# Designing a nanobody against a DUF167 protein

The target is a DUF167 domain-containing protein from unclassified Elusimicrobiota. The site consists of several strands and their adjoining loops.

Target sequence: MPERLVRLKVHPGSSSDRLERRGPDHYEAWVRAPALQGRANEAVLRLLRRDEAFAGKRLRLIKGALSPSKIVSVL

Starting nanobody sequence: QVQLQESGGGLVQPGGSLRLSCAASGFISGILVMSWVRQAPGEGREWVSSILVDSGSTYYDDSVKGRFTIARDNVKNTLYLLMDSLKSDDTAVYYCTTFVWNEDRDEFEDVWGQGTQVTVSS

Backbone model:
Amino acid sequence: MPERLVRLKVHPGSSSDRLERRGPDHYEAWVRAPALQGRANEAVLRLLRRDEAFAGKRLRLIKGALSPSKIVSVL
Amino acid sequence: QVQLQESGGGLVQPGGSLRLSCAASGFISGILVMSWVRQAPGEGREWVSSILVDSGSTYYDDSVKGRFTIARDNVKNTLYLLMDSLKSDDTAVYYCTTFVWNEDRDEFEDVWGQGTQVTVSS
Repeated sequence: MPERLVRLKVHPGSSSDRLERRGPDHYEAWVRAPALQGRANEAVLRLLRRDEAFAGKRLRLIKGALSPSKIVSVL
Repeated sequence: QVQLQESGGGLVQPGGSLRLSCAASGFISGILVMSWVRQAPGEGREWVSSILVDSGSTYYDDSVKGRFTIARDNVKNTLYLLMDSLKSDDTAVYYCTTFVWNEDRDEFEDVWGQGTQVTVSS
């Protein structure tokens, strides 16, 4: 399976969970979880797994663990 | 700092072929993905194709699948776009682009070339 790299911009502490595609490898995510101790990171990974584009794929955060800007590996 | 320079654009008849090149120079060790993006007059920018540097995995927009091929020469740090079966809808300025992760800012940095014009004659 070919690996993909996807860029994310994450907005923690939002009023709702929402994912929007900005390009083929670029998404913007809003999560209710706060920007605390990886909670937003786990929430955004769950949000991605629910989307049709990422369903059944292995996701790994490779850059931006402490940043709203992130790179996720998709296998 | 990464610098990108495109070449290979030109005027071609429908059904014709072109090969675009993009030379990367400067601090290139942080490049993870390279892409082609195009912009027709009066339109927004449209993603065309991408290649991952490490794995060589390639992706294409549906409008160009089967007609365009993205490739990279890792030794020369040169990205290519081989365009076959060109159509008038392919007329655009083609940009080479990448992003680099800036460890100090914990952020992406986008890099764009100046573009090369492709014109498919009417």

The target's strands present hydrophobic L5, I62 and I71, positively charged R4, R7 and K63, and polar S69. Its loops contribute P2, E3, D25, G64 and S67. Numbering is sequential along each chain and follows no antibody scheme.

All structures and binding effects here are computed, not measured. Each mutant is built on the best design so far, called the reference, and compared with it.

## The binding loops and the target's strands

Problem 1. In the starting binder, L32 rests on target L5, S57 grazes target P2 and E3, R105 has no steady partner, and E107 hydrogen-bonds to target S69. What would you expect L32I, S57N, R105Y and E107D together to do to binding?

Solution. Probably weaken it, so the starting design remains the reference. The mutant has no reliably modelled position on the target, leaving no contacts to show which edit is responsible.

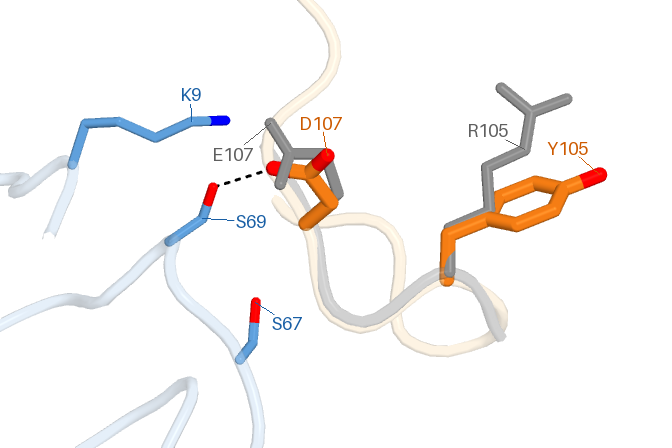
E107D and R105Y near target K9, S67 and S69, with old side chains gray, new ones orange and target residues blue. Dashes in these pictures mark polar contacts in a single prediction; only those that persist from model to model count as bonds in the text.

Problem 2. Binder L32, in CDR1, lies against target L5. Does L32Y leave binding intact?

Solution. Yes, predicted binding is essentially untouched. The larger tyrosine reaches target I71 as well as L5, but this brings no clear advantage, and the edit is not kept.

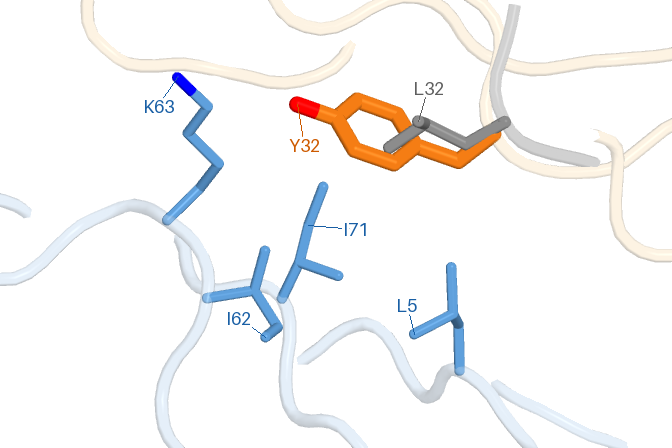
L32Y beside target L5, I62, K63 and I71.

Problem 3. Binder V33, V100 and E109 make no steady target contact, while S57 brushes target P2 and E3. Is complex formation favoured or disfavoured by V33F, S57N, V100L and E109K?

Solution. Disfavoured, according to the prediction, and the reference stands. No dependable bound structure emerges. Added bulk or the charge reversal might disturb the binder's loops, but the cause is unresolved.

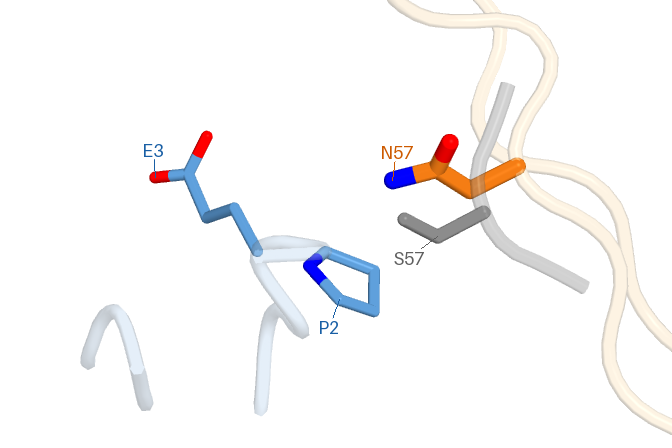
S57N next to target P2 and E3.

Problem 4. Binder W101, in CDR3, spreads across target K63, G64, S69 and I71. Rate W101Y as a modification to binding.

Solution. Very harmful, most likely, and it is dropped. The mutant cannot be placed with confidence. Tryptophan's broad double ring probably covers this strand-and-loop surface in a way the smaller tyrosine cannot.

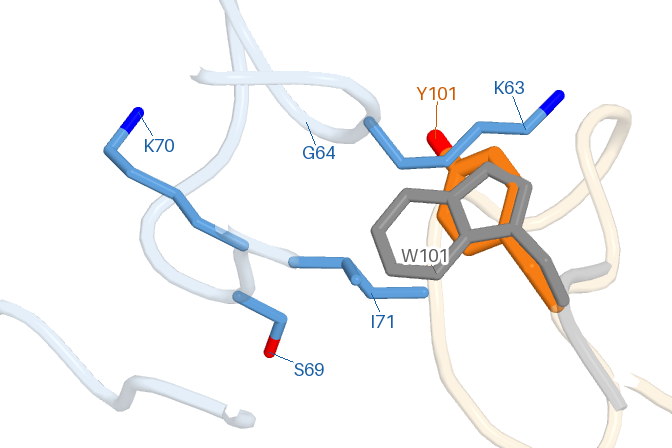
W101Y laid onto the reference's pose, with target K63, G64, S69, K70 and I71.

Problem 5. Binder L32 touches target L5, and E107 hydrogen-bonds to target S69. What, if anything, should L32Y with E107D do to binding strength?

Solution. Probably strengthen it, and this mutant becomes the reference. Y32 contacts target L5, K63 and I71, D107 keeps the hydrogen bond, and binder F108 gains target L8. Since L32Y alone is neutral, E107D appears to help, at least alongside Y32. The shorter acid may draw CDR3 closer to the target.

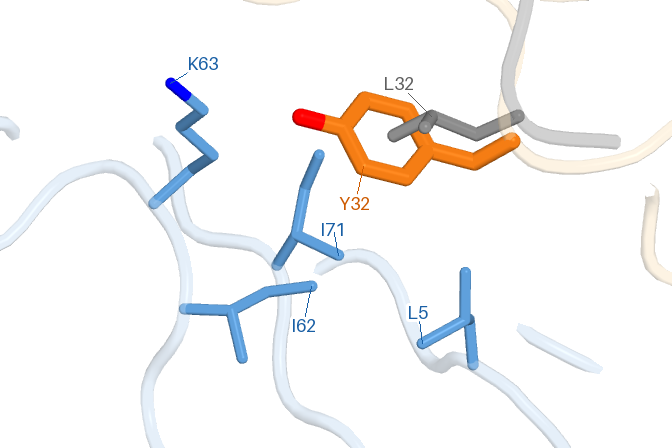
L32Y among target L5, I62, K63 and I71.

## CDR2 and CDR3 across the site

Problem 6. Binder S55 touches target M1 and hydrogen-bonds to the backbone of target P2. F99 lies on target R7 and I71, W101 covers target K63, G64 and S69 through I71, and D107 bonds to target S69. Do S55D, F99H, W101Y and D107E leave binding intact?

Solution. No, they severely impair predicted binding, and none is kept. The bound arrangement is uncertain. W101Y, already damaging alone, is the leading suspect, though the others may contribute.

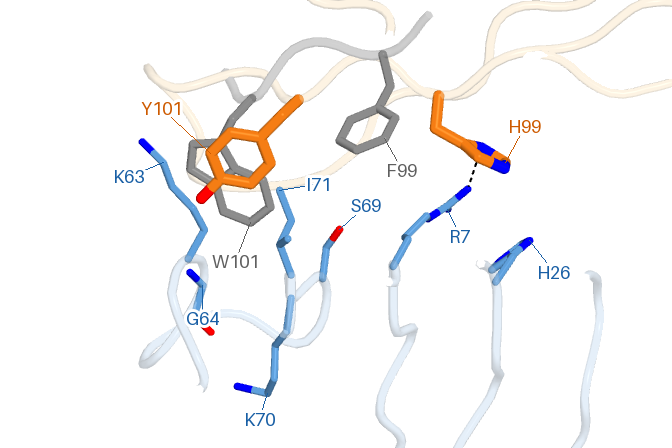
W101Y and F99H with target R7, H26, K63, S69 and I71.

Problem 7. Binder S55 and S57 lie by the target's N-terminus. D106 meets target S67 through packing and a backbone hydrogen bond, and D107 bonds to target S69. Do S55K, S57T, D106K and D107R favour or disfavour complex formation?

Solution. They strongly disfavour it in the prediction, which yields no trustworthy complex, so the reference stays. Swapping short acids for long, positive side chains plausibly suits a site bearing R7 and K63 poorly, but no edit is isolated.

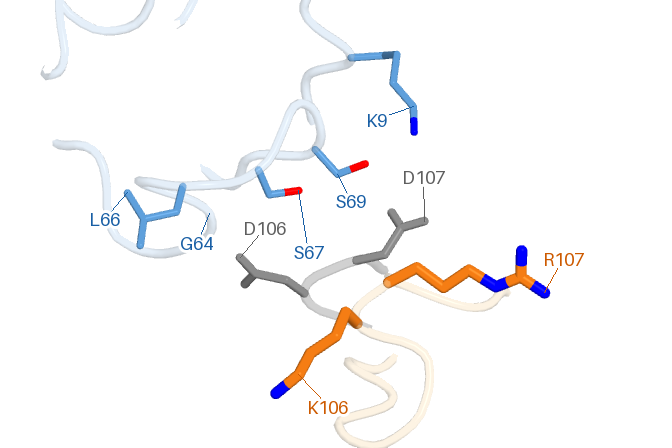
D106K and D107R laid onto the reference's pose, near target K9, L66, S67 and S69.

Problem 8. Binder L52 contacts target E3, R4 and L5; F99 contacts target R7 and I71; D106 meets target S67; and F108 touches target R7, L8 and S69. Rate the combination L52T, F99W, D106S and F108V.

Solution. Beneficial, most likely, and all four enter the reference. W99 spans target L5, V6, R7 and D25, while V108 sits on target R7 and I71. T52 keeps target L5, and S106 keeps the backbone hydrogen bond, which needs no acidic side chain. Binder V33 now reaches target L5, and S55 hydrogen-bonds to target E3. A larger ring at 99 and a smaller residue at 108 may complement each other, although the credit belongs to the set.

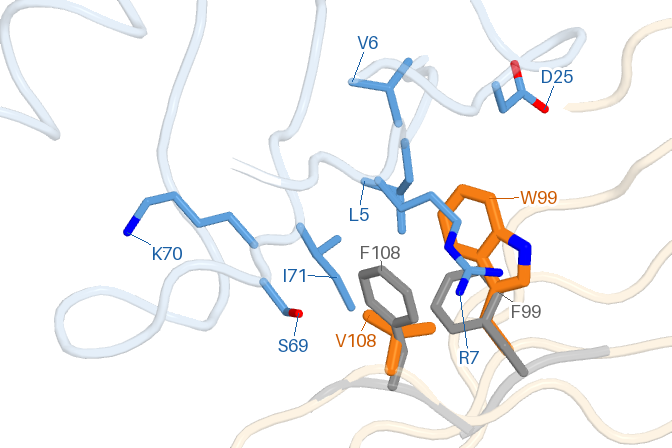
F108V and F99W against target L5, V6, R7, D25 and I71.

## Around target L5 and R7

Problem 9. Binder Y32 leans on target L5, K63 and I71. What would you expect Y32Q to do to binding?

Solution. Probably weaken it, so tyrosine stays. Q32 retains only target L5, while binder V33 loses L5 and binder S55 loses target E3. Flexible, polar glutamine seems a poor cover for the hydrophobic surface around target I71.

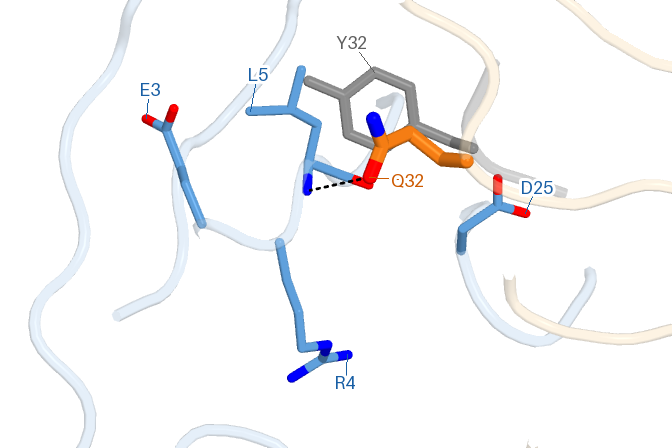
Y32Q with the reference laid onto the new pose, near target E3, R4, L5 and D25.

Problem 10. Binder T52, in CDR2, sits against target L5. Does T52S leave binding intact?

Solution. No, it impairs modelled binding and is discarded. S52 leaves target L5 and only skims E3, and binder V33 also loses L5. Serine keeps threonine's hydroxyl but lacks its methyl group, which probably supplies the useful packing.

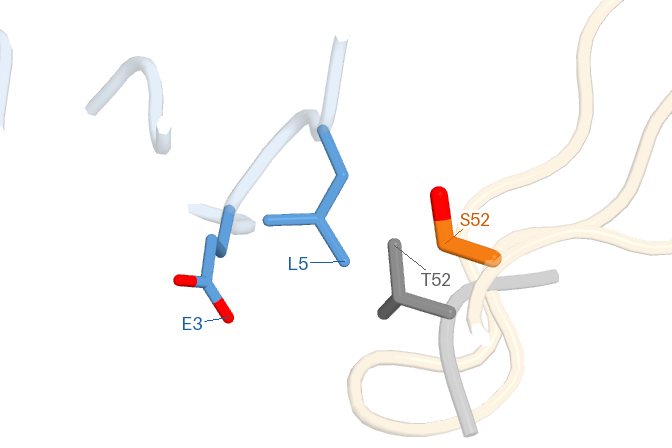
T52S beside target E3 and L5.

Problem 11. Binder V108 contacts target R7 and I71, and D110 forms a salt bridge with that arginine. Is complex formation favoured or disfavoured by V108F with D110E?

Solution. Disfavoured, as computed, and neither edit is kept. E110 preserves the salt bridge, but F108 trades target I71 for L8 and S69, and binder W99 loses target V6. The bulkier ring may displace W99, though the longer acid could also matter.

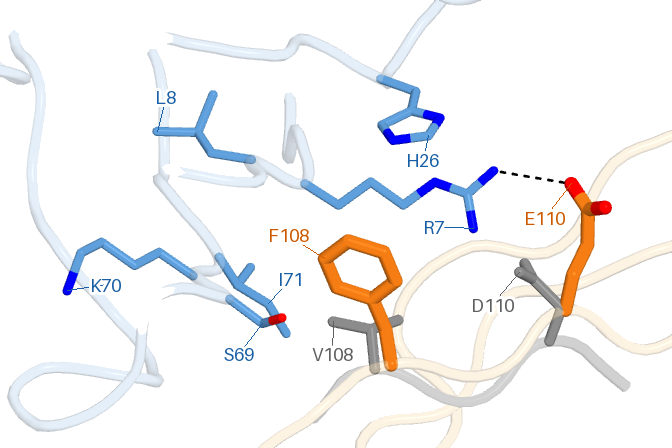
V108F and D110E with target R7, L8, S69 and I71.

Problem 12. Binder V33, in CDR1, touches target L5. Rate V33L for its effect on binding.

Solution. Beneficial, most likely, and L33 joins the reference. It still meets target L5, while binder Y32 shifts from L5 to target I62 and binder W101 loses target I71. Leucine's extra reach may fill the space beside L5 better, though the contacts alone do not clearly explain the gain.

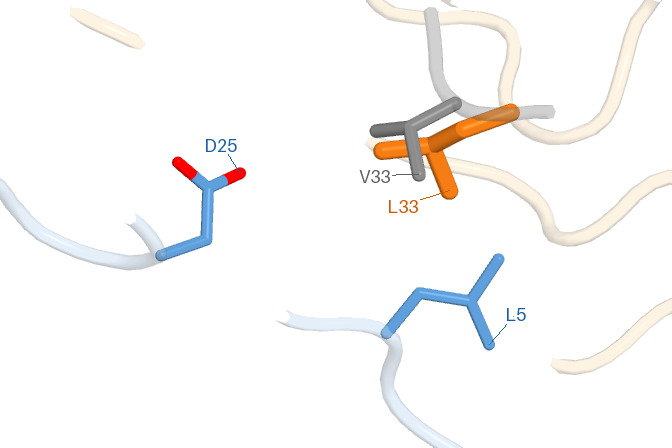
V33L near target L5 and D25.

## CDR3 and its partners

Problem 13. Binder S106 makes a backbone hydrogen bond to target S67, and D107 bonds to target S69. What should S106T with D107T do to binding strength?

Solution. Probably weaken it greatly, so both are rejected. The model settles on no convincing complex. Adjacent branched threonines may distort the loop, or the lost negative charge may matter; this mutant cannot separate the two.

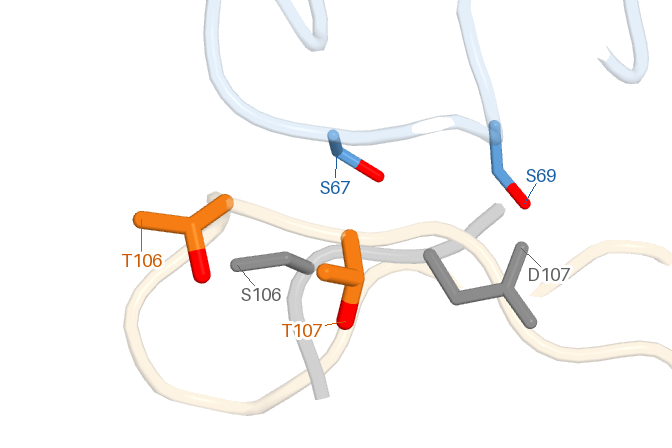
S106T and D107T beside target S67 and S69.

Problem 14. Binder T52 rests on target L5, and V108 on target R7 and I71. Does restoring the starting residues, with T52L and V108F, leave binding intact?

Solution. No, predicted binding falls sharply, and the reference holds. L52 adds target E3 and R4, and F108 adds target S69 and K70. However, binder L33 loses target L5, and binder Y59 loses its hydrogen bond to that residue's backbone. The larger side chains may touch more while holding the binder away from this strand.

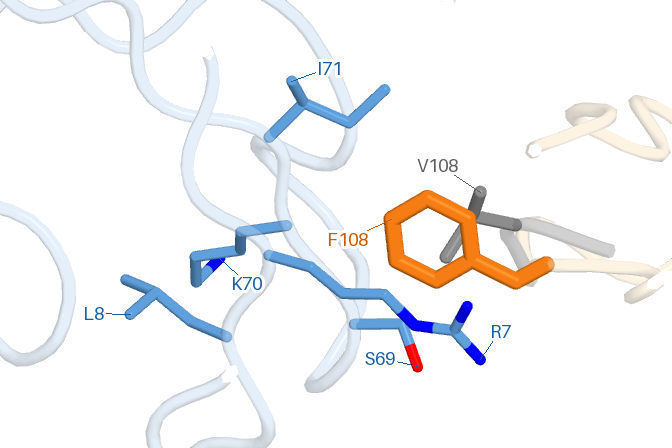
V108F among target R7, L8, S69, K70 and I71.

Problem 15. Binder W99 covers target L5, V6, R7, D25 and H26, and E103 forms a salt bridge with target K63. Do W99F and E103R favour or disfavour complex formation?

Solution. They are predicted to disfavour it strongly and are dropped. F99 reaches only target R7 and I71, and R103 finds no steady partner. Both the reduced aromatic coverage and a positive charge near target K63 are plausible causes.

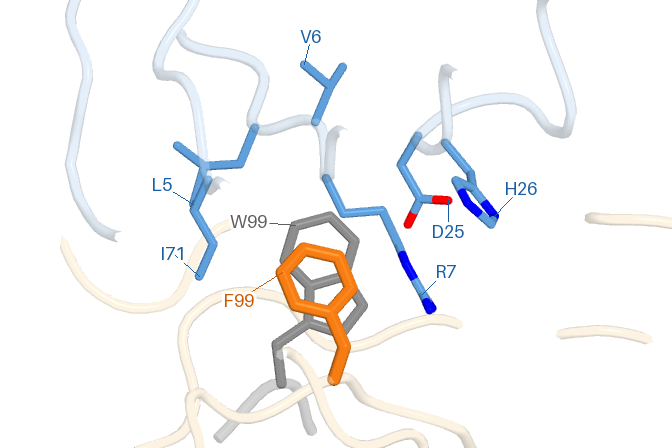
W99F with target L5, V6, R7, D25, H26 and I71.

Problem 16. Binder D110 pairs with target R7 in a salt bridge. Rate D110N as a modification to binding.

Solution. Harmful, most likely, so aspartate stays. N110 makes no lasting contact, and the packing of binder Y32 and L33 changes too. Asparagine is similar in size but neutral, which suggests that the charge is what counts.

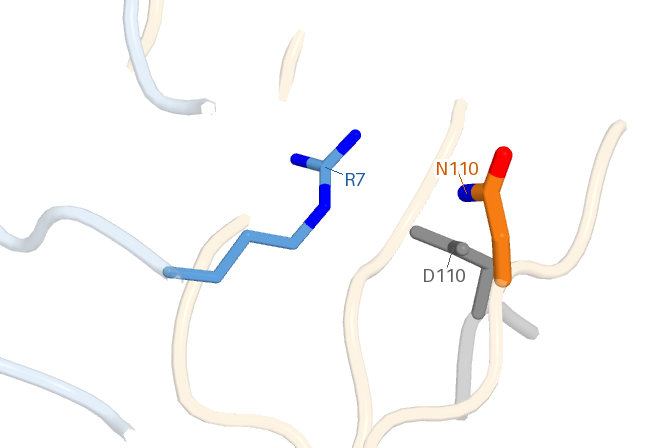
D110N beside target R7.

## CDR1 and CDR2 at target I62, I71 and E3

Problem 17. Binder Y32 contacts target I62, K63 and I71, and S55 hydrogen-bonds to target E3. What would you expect Y32F with S55D to do to binding?

Solution. Probably weaken it a great deal, leaving the reference unchanged. F32 loses target I62, D55 has no stable contact, and binder framework residues V37 and R45 meet target P24. Repulsion between D55 and target E3 may tilt the binder, but the missing tyrosine hydroxyl cannot be ruled out.

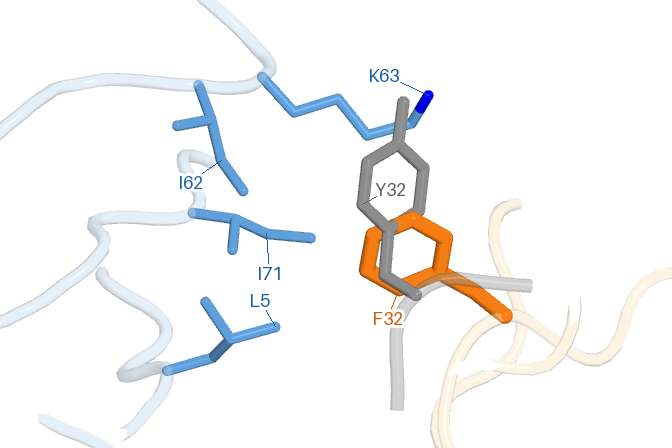
Y32F near target L5, I62, K63 and I71.

Problem 18. Binder Y32 again starts against target I62, K63 and I71. Does Y32I leave binding intact?

Solution. Yes, computed binding is essentially untouched, and the reference keeps tyrosine. I32 contacts only target I71, which binder W99 and W101 now also reach, perhaps compensating for the smaller side chain. An aromatic ring seems dispensable here.

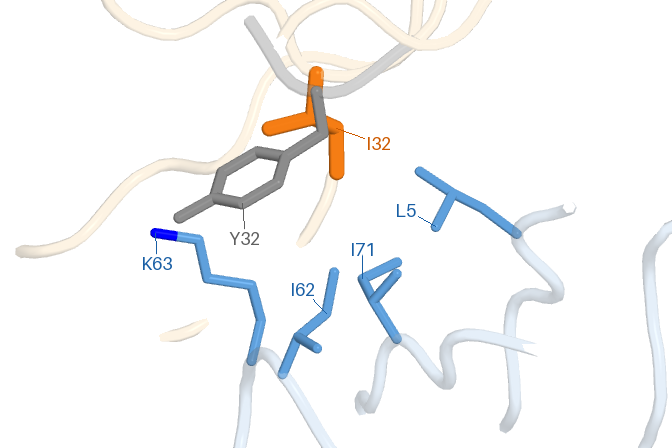
Y32I against target L5, I62, K63 and I71.

## The whole interface

The best design is the mutant from Problem 12, predicted to bind far better than the start. It carries L32Y, V33L, L52T, F99W, D106S, E107D and F108V.

Final sequence: QVQLQESGGGLVQPGGSLRLSCAASGFISGIYLMSWVRQAPGEGREWVSSITVDSGSTYYDDSVKGRFTIARDNVKNTLYLLMDSLKSDDTAVYYCTTWVWNEDRSDVEDVWGQGTQVTVSS

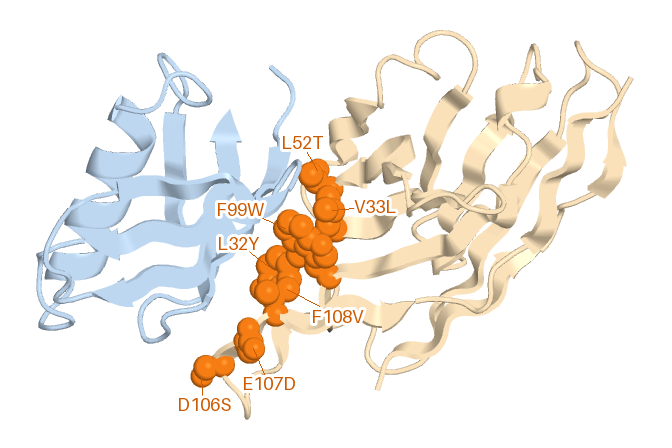
The final complex, with the target pale blue, the binder pale orange and side chains that differ from the start as orange spheres.

The predictions favour broad rings in CDR3: W99 over target L5 through R7, D25 and H26, and W101 over target K63, G64 and S69. Around them, they favour L33 and T52 against target L5, compact V108 against target R7 and I71, and tyrosine or isoleucine at binder position 32.

The favoured polar contacts pair binder D110 with target R7, E103 with target K63, D107 with target S69, and S55 with target E3, while S106 makes a backbone hydrogen bond to target S67. Single edits support the preferences at binder positions 32, 33, 52, 101 and 110; the others rest on combinations.

The predictions argue against smaller rings at 99 or 101, glutamine at 32, serine at 52, and added bulk at 52 and 108 together. They also discourage removing or reversing the negative charges at 103, 107 and 110, or placing an acid opposite target E3.